# Side-chain swaps in a minibinder against a bacterial DUF1330 protein

The site on this bacterial DUF1330 domain-containing protein posed a problem of mixed chemistry. A helical stretch of methionine, alanine, glycine and proline lay beside loops and strands bearing polar groups and further glycines. A binder had to cover nonpolar surface without burying hydrogen-bonding groups unpaired. All structures and binding changes described here were predicted by computation, and none was observed experimentally.

Target sequence: MAKAYVVAMLKINDAQAMGPYMTAVETTVTDHGGRYLVRGGAQHYTEGDPNPVAVVLEFPDSDSAIEWKSSGAYQEILPFRLDNSEGPLVICDGV

Starting 92-residue minibinder: NLAEELYKLILEYAKKAGSKDEKRQAEIVLYLFTYGMDPEELIELLKKMREKKAKTKEEFLEAVDEVYDEYGDEENKENAKYHIKRYFEENQ

Co-folded model of the target and the binder:
């Protein structure tokens, strides 16, 4: 069964307003079997001027990742990220 | 949880900011927090910055060295330094 990954490249526009998201998001991820593989790590090489915050989450399968994304707990904090940051986010299959 | 403790501490610093240097200390730690750095380490870093009365980039980098060398956590030390250097590049 292939794992699923959330891959994002974010720019934070209002760091203070992100606080409620940052205090709660990890619990929402682990509650659905996910974990962070990349969370704002130093970027050693870039092409195309990417956003400064790289995020990679790993979930046991795509159903788990989708359940996380649609969960009440995550949806409650999601506006803090959407309102105060920008950039692409995708949920996709691993190899 | 420690992330809530950190955020509360940052807000307390912002509320009582008596000097430009104390405000910058809180801003740098908030910056690191939003990049996903460990709240326990960031609480200690904020305490160290306050103790040292850090105000220059070099003094903030020294505070990182002092905190992270005690833990022996080279990867997180380098990540903190990377983001602090970027903070100063963006706020010049």
């Amino acid at each position: 069964m292939a794992k699923a990954y959330v891959v994002a490249m974010l720019k934070i526009n209002d760091a203070q307003a992100m606080g409620p998201y940052m205090t709660a998001v990890e619990t929402t991820v682990t509650d659905h079997g996910g974990r962070y593989l990349v969370r704002g790590g130093a970027q050693h090489y870039t092409e195309g001027d990417p956003n400064p915050v790289a995020v990679v989450l790993e979930f046991p399968d795509s159903d788990s990742a989708i359940e996380w994304k649609s969960s009440g707990a995550y949806q409650e904090i999601l506006p803090f990220r959407l309102d105060n940051s920008e950039g692409p986010l995708v949920i996709c299959d691993g190899v | 949880n420690l992330a809530e403790e950190l955020y509360k501490l940052i807000l307390e610093y912002a509320k009582k900011a008596g000097s430009k240097d104390e405000k910058r200390q809180a801003e740098i730690v908030l910056y690191l927090f939003t990049y996903g750095m460990d709240p326990e380490e960031l609480i200690e870093l904020l305490k160290k910055m306050r103790e040292k009365k850090a105000k220059t980039k070099e003094e903030f980098l020294e505070a990182v060295d002092e905190v992270y060398d005690e833990y022996g956590d080279e990867e997180n030390k380098e990540n903190a330094k990377y983001h602090i250097k970027r903070y100063f590049e963006e706020n010049q």

Binder helices 1 and 2 initially met the target helix spanning A15 to T23, while binder helix 5 lay along the target loop at G40 to A42. Each step was compared with the parent, the best design up to that point. All swaps refer to binder residues.

## Step 1: L11P, L30M, N79Q and H83R

With L11P, L30M, N79Q and H83R, predicted affinity decreased sharply. The variant could not be placed reliably on the target. In the parent, L11 (helix 1) and L30 (helix 2) touched target Q16, while N79 and H83 (helix 5) hydrogen-bonded to the backbone of target A42 and G40, respectively. Proline may have disrupted helix 1, but no swap was isolated.

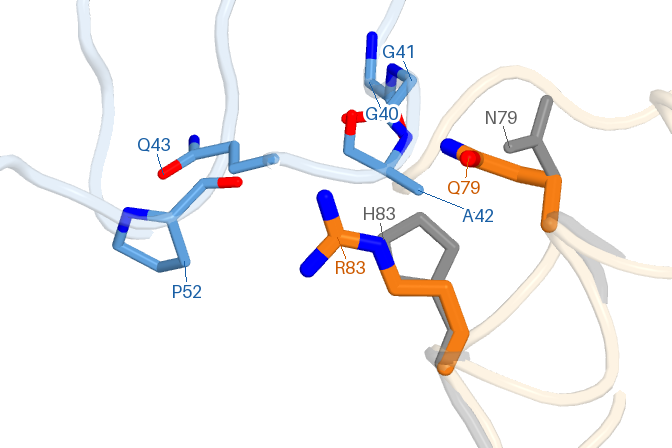
H83R and N79Q, with the variant overlaid on the parent's pose, are shown near target G40, G41 and A42 (old side chains gray, new ones orange, target residues blue). These views use one predicted model apiece and draw its polar contacts as dashes; the description keeps to bonds found in a majority of the models.

## Step 2: L11K, Y35K, N79F and H83L

The combination L11K, Y35K, N79F and H83L was far inferior by the score. Again, no dependable binding geometry emerged. Phenylalanine and leucine side chains could not supply the hydrogen bonds of N79 and H83. Lysines also introduced charge at position 11 and in place of Y35 (helix 2), which had rested against nonpolar target P52 and V53. Either change could have contributed.

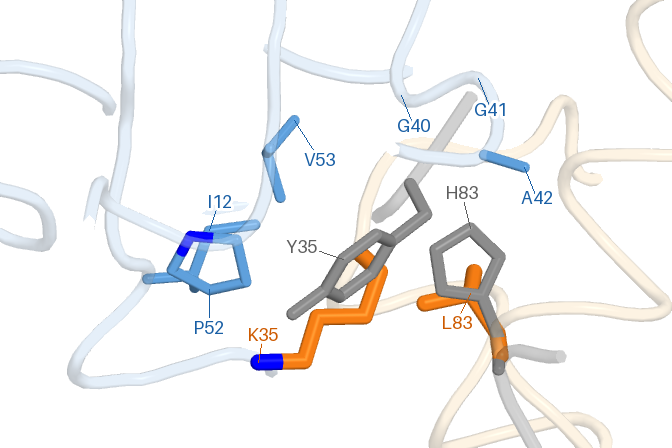
Y35K and H83L are shown with target G40, P52 and V53.

## Step 3: L30A and Y35A

Together, L30A and Y35A were expected to enhance affinity greatly. In helix 2, A30 retained the leucine's contacts with target A15 and Q16. A35 gave up target P52 and V53, but its backbone formed a hydrogen bond with that of target G40. Removing bulk plausibly let the helix sit closer to the target. Both swaps were carried forward.

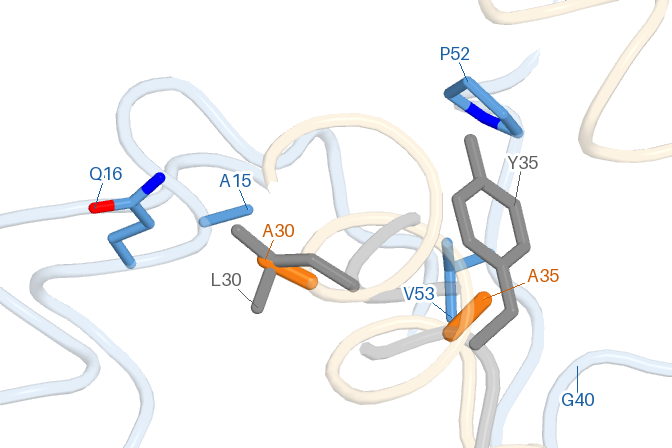
Y35A and L30A are shown with target A15, Q16, G40, P52 and V53.

## Step 4: E4L and E27K

E4L with E27K left predicted affinity essentially unchanged. In helix 1, L4 only grazed target T23, which the glutamate had contacted. In helix 2, K27 lost a marginal contact with target Q16. Both positions appeared peripheral, and the parent was retained.

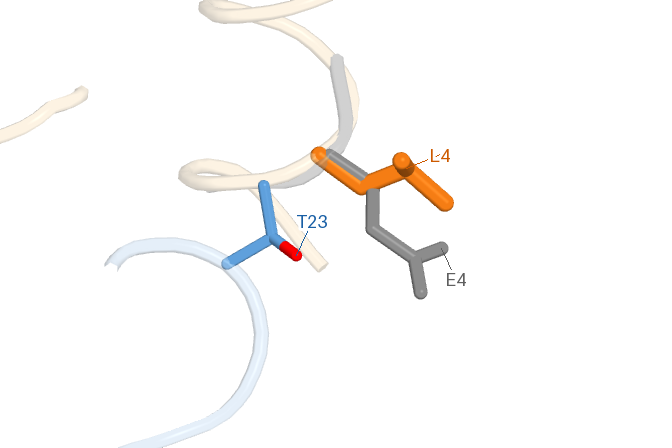
E4L is shown beside target T23.

## Step 5: A35E and R86I

The predicted effect of A35E and R86I was strongly negative. E35 reached target V53 but lost the backbone bond to G40. In helix 5, I86 lacked the arginine's contact with target P52, and binder N79 lost touch with target G41. A carboxylate beside valine was probably a poor match, although the shorter residue at 86 may also have mattered.

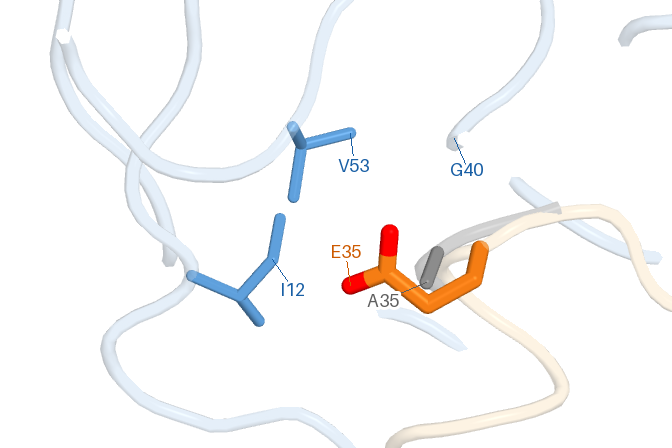
A35E is shown with target I12, G40 and V53.

## Step 6: E4R and Y31W

Predicted affinity decreased with E4R and Y31W. R4 preserved the contact with target T23. In helix 2, however, Y31 had lain against target I12, whereas W31 only brushed I12 and A15. The larger ring may have fitted this nonpolar patch less well.

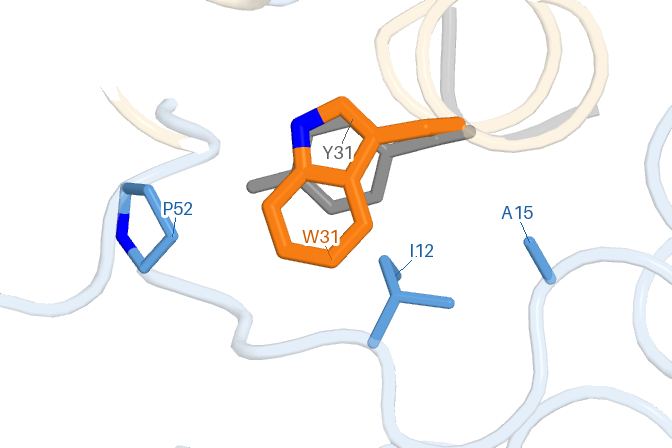
Y31W is shown with target I12, A15 and P52.

## Step 7: Y7R, I10L, Y82D and E90F

Y7R, I10L, Y82D and E90F were expected to reduce affinity severely. The variant's position on the target was uncertain. In the parent, Y7 (helix 1) covered target G19, P20 and T23 and hydrogen-bonded to the Q16 backbone, while Y82 (helix 5) covered target A42 and Q43. Exchanging both rings for charged groups seemed the likelier cause, since binder I10 and E90 had made only marginal contacts.

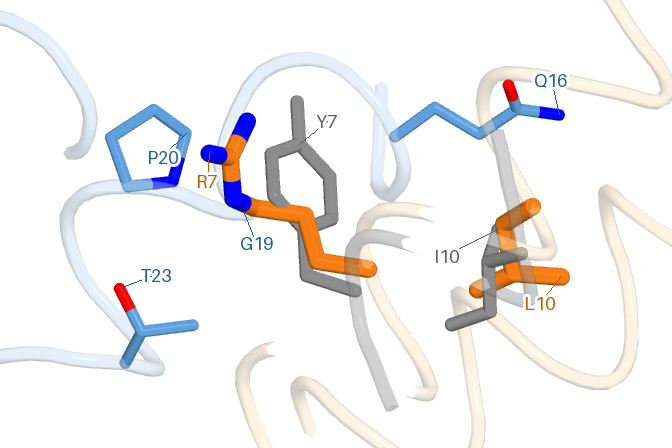
Y7R and I10L are shown with target Q16, G19, P20 and T23.

## Step 8: F33G and Y82A

The variant carrying F33G and Y82A was markedly inferior by the score. F33 (helix 2) had covered target M22 and T23, but glycine scarcely reached M22. A82 likewise kept only a faint contact with target A42. New contacts from binder Y7 to target M22 and from binder R86 to the target P50 backbone apparently could not replace the lost aromatic surface.

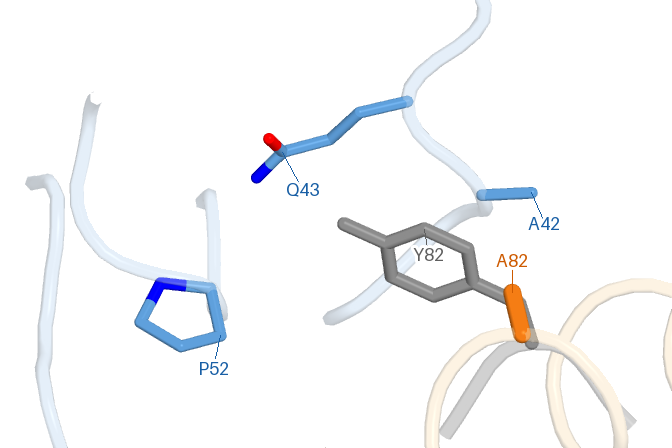
Y82A is shown with target A42, Q43 and P52.

## Step 9: F33Y and A35R

F33Y combined with A35R had a negative predicted effect. Y33 stayed against target M22 and hydrogen-bonded to T23, including its backbone. R35 exchanged the bond to target G40 for contact with V53. Binder E4 and Y7 lost target T23, and binder T34 lost M22, suggesting that the new polar bonds came at the expense of the surrounding fit.

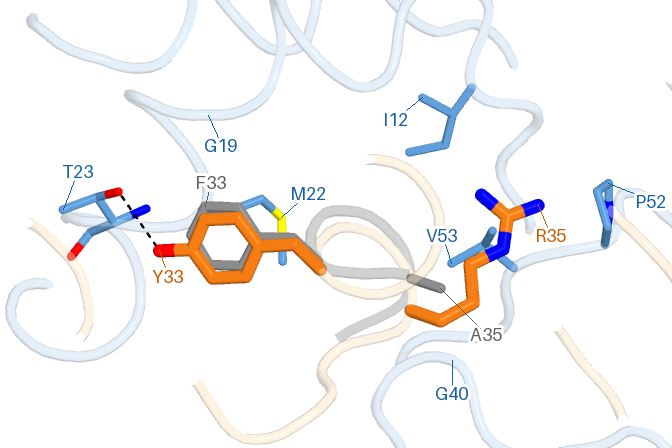
F33Y and A35R are shown with target M22, T23, G40 and V53.

## Step 10: Y7H, E27R, F33M and A35V

A large decrease in predicted affinity followed Y7H, E27R, F33M and A35V. H7 still lay over target G19, P20 and T23 but lacked the bond to Q16, which R27 only skimmed. M33 retained target M22 without T23, and V35 met target V53 instead of bonding to G40. Several losses probably accumulated.

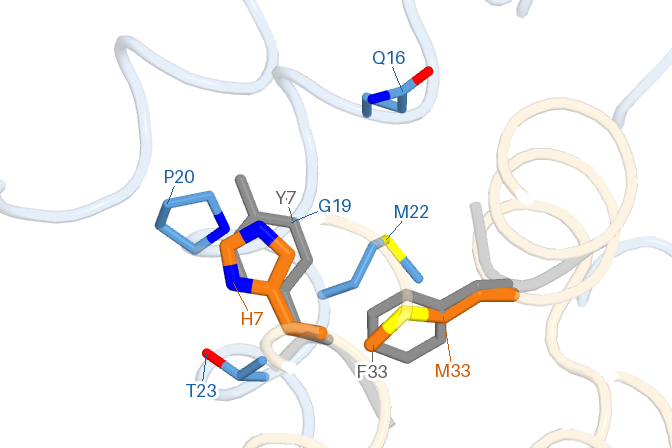
Y7H and F33M are shown with target Q16, G19, P20, M22 and T23.

## Step 11: A26V and E27D

Predicted affinity increased with A26V and E27D. Both helix 2 positions made only glancing contact with target Q16, before and after, so the contacts did not explain the gain. The pair entered the parent, in which A35 now lay lightly against target R39, G40 and V53 without its earlier backbone bond.

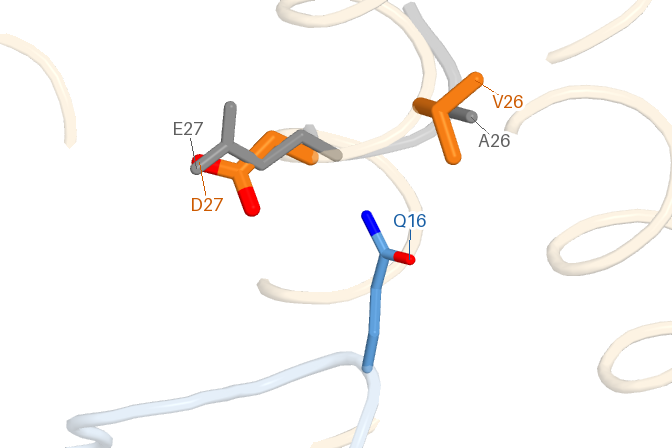
A26V and E27D are shown beside target Q16.

## Step 12: Y7W and A35Q

Y7W and A35Q were expected to reduce affinity substantially. W7 covered the same target helix surface as tyrosine but lost the Q16 bond, and Q35 pressed against target V53. Binder Y82 gained a bond to the target Q43 backbone, yet binder M37, N79 and H83 lost contacts at target G40 and G41. The longer residue at 35 may have held that loop away.

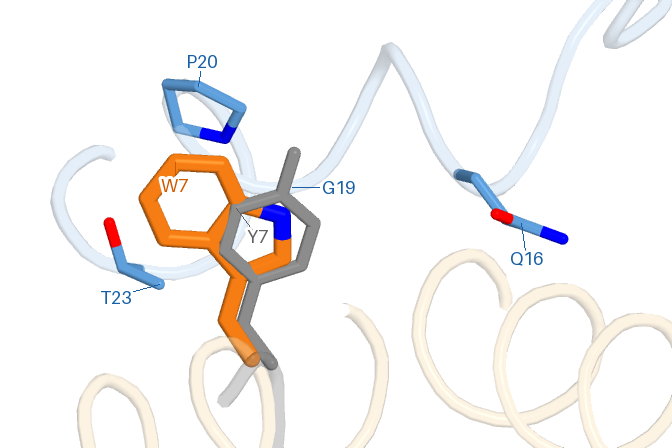
Y7W is shown with target Q16, G19, P20 and T23.

## Step 13: Y7L and G36M

For Y7L with G36M, the predicted effect was strongly negative. L7 kept the tyrosine's nonpolar contacts but not its hydrogen bond. In the loop after helix 2, M36 engaged target M22, Y36 and R39 where glycine had made little contact. Binder M37 and H83 lost packing against target G40, and H83 also lost V53, consistent with crowding by the added side chain.

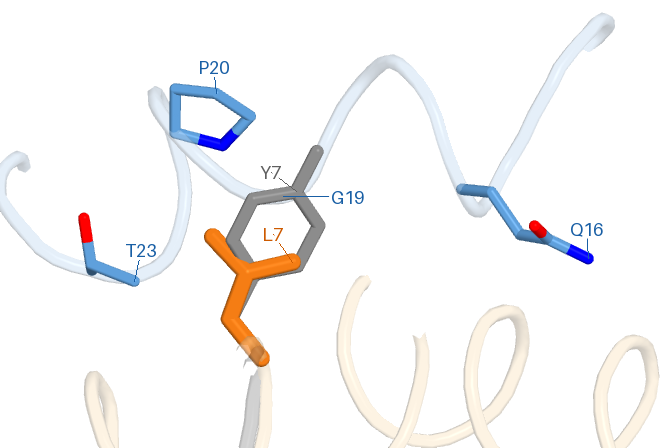
Y7L is shown with target Q16, G19, P20 and T23.

## Step 14: E4L and A35V

The design with E4L and A35V was inferior by the score. L4 again only grazed target T23, while V35 met V53. Binder D27 gained a bond to target Q16 as Y7 lost its own, and binder M37 and N79 lost target G40 and G41. Because E4L had been tolerated in step 4, the branched valine was the likelier liability.

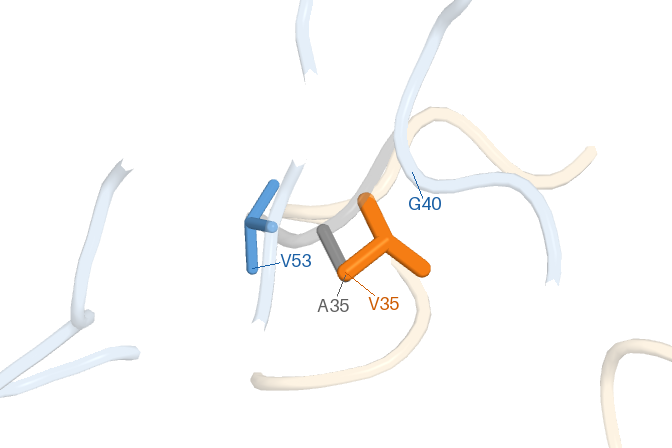
A35V is shown with target G40 and V53.

## Step 15: V26L and Y31A

V26L and Y31A lowered predicted affinity. L26 remained at the fringe of target Q16, while A31 lost target I12 and scarcely reached A15. Binder I10 gained contact with Q16 and A35 regained its bond to target G40, but Y7 lost its hydrogen bond. Together with step 6, this suggested that tyrosine suited I12 better than a larger or much smaller residue.

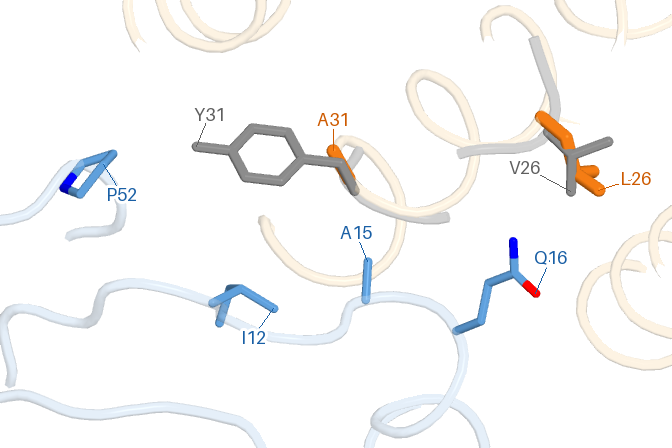
Y31A and V26L are shown with target I12, A15 and Q16.

## Step 16: A14V and E90Q

The predicted effect of A14V and E90Q was neutral. V14 (helix 1) stayed marginal to target Q16. Q90 (helix 5) engaged target K11 and hydrogen-bonded to the I12 backbone, where glutamate had only brushed K11 and P52. Binder Y7 lost its bond to Q16, possibly offsetting that gain. Neither swap was kept.

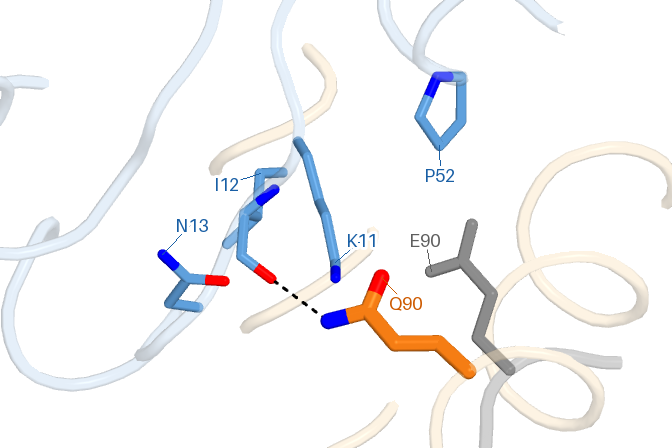
E90Q is shown with target K11, I12, N13 and P52.

## Step 17: F33H and T34M

Predicted affinity fell steeply with F33H and T34M. H33 kept target M22 but lost G19, which F33 touched in this parent. Next to it in helix 2, M34 retained the threonine's contacts with target I12, M18 and M22 but lost A15. Binder Y7 also lost its hydrogen bond. A more polar ring and a longer neighbor may both have fitted this hydrophobic surface poorly.

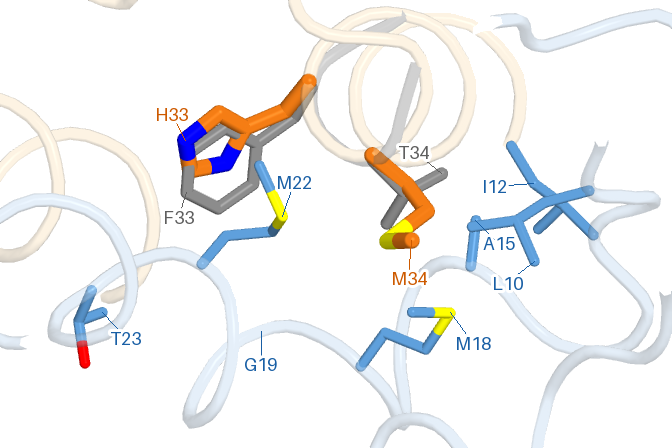
T34M and F33H are shown with target I12, A15, M18, G19 and M22.

## Step 18: E4L, T34A, N79S and R86Y

The variant with E4L, T34A, N79S and R86Y was superior by the score. A34 kept target I12, A15 and M18 while releasing M22, and binder Y31 gained A15. S79 preserved the contact with target G41 and the bond to the A42 backbone. Y86 replaced arginine against target P52, and L4 grazed T23.

Removing a hydroxyl from nonpolar surroundings and placing a ring against proline could both have helped, although no swap was isolated. The gain came despite the loss of the Y7 hydrogen bond and of H83 packing against target G40. All four swaps were carried forward.

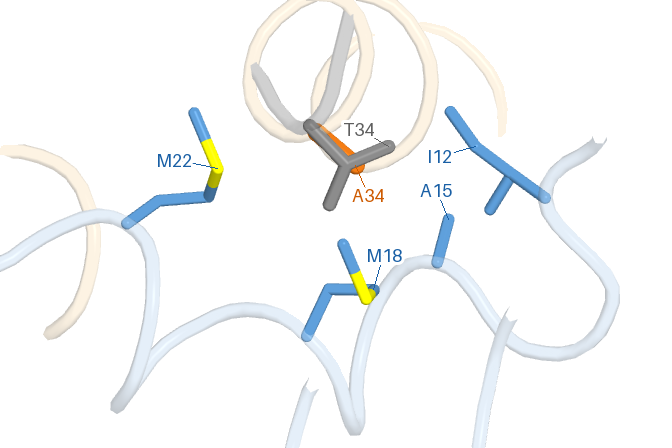
T34A is shown with target I12, A15, M18 and M22.

## Step 19: A34E and Y82F

A34E with Y82F was expected to reduce affinity. E34 contacted more of the target helix and hydrogen-bonded to the backbone from Q16 through G19. F82 retained target A42 and Q43 and added P52, while binder Y31 lost target A15. The cost of burying a carboxylate may have outweighed the new bonds, though the loss of the tyrosine hydroxyl could also have contributed.

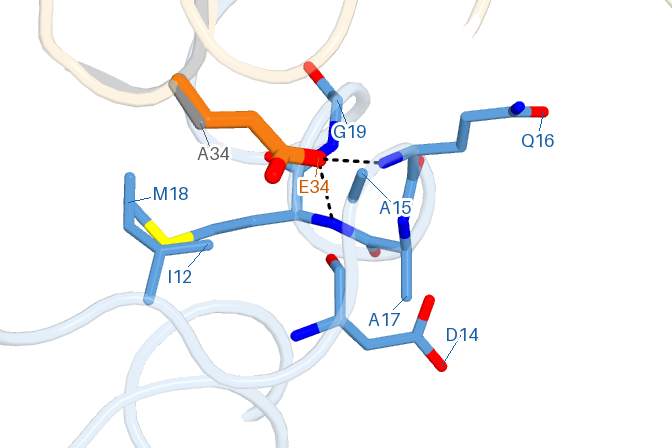
A34E is shown with target I12, A15, Q16, A17, M18 and G19.

## The final design

The step 18 design was the best overall, with a confidently modelled interface and much higher predicted affinity than the start. It carried E4L, A26V, E27D, L30A, T34A, Y35A, N79S and R86Y.

Final sequence: NLALELYKLILEYAKKAGSKDEKRQVDIVAYLFAAGMDPEELIELLKKMREKKAKTKEEFLEAVDEVYDEYGDEENKESAKYHIKYYFEENQ

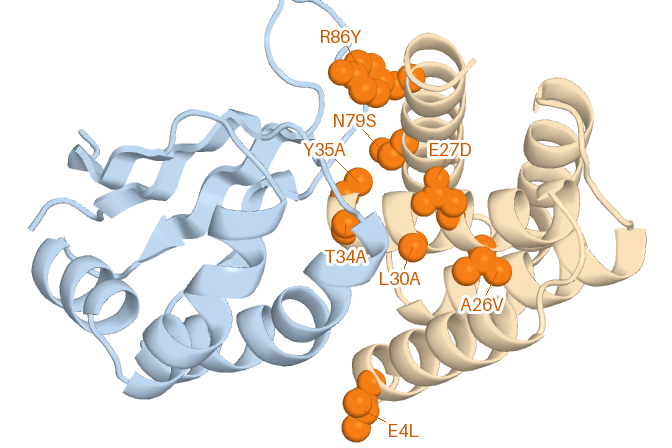
The final complex is shown with the target in pale blue, the binder in pale orange and side chains that differ from the start as orange spheres.

## What this target wants from a binder

The predictions favored small residues on helix 2, flanked by aromatic rings, although the evidence came from grouped swaps. Alanine suited binder position 30 against target A15 and Q16, position 34 against I12, A15 and M18, and position 35 near G40. The favored rings were Y7 over target G19, P20 and T23, Y31 against I12 and A15, F33 against M22 and T23, Y82 over A42 and Q43, and Y86 against P52.

Along the target loop, the best model used hydrogen-bond donors, with binder S79 bonded to the A42 backbone and H83 to that of G40, alongside nonpolar contact from M37. Binder positions 4 and 27 appeared more permissive.

The predictions disfavored added bulk at binder positions 34 to 36, charge at 34 or 35, and replacement of Y7, Y31, F33 or Y82. Extra hydrogen bonds did not reliably raise predicted affinity, particularly when neighboring nonpolar contacts were lost.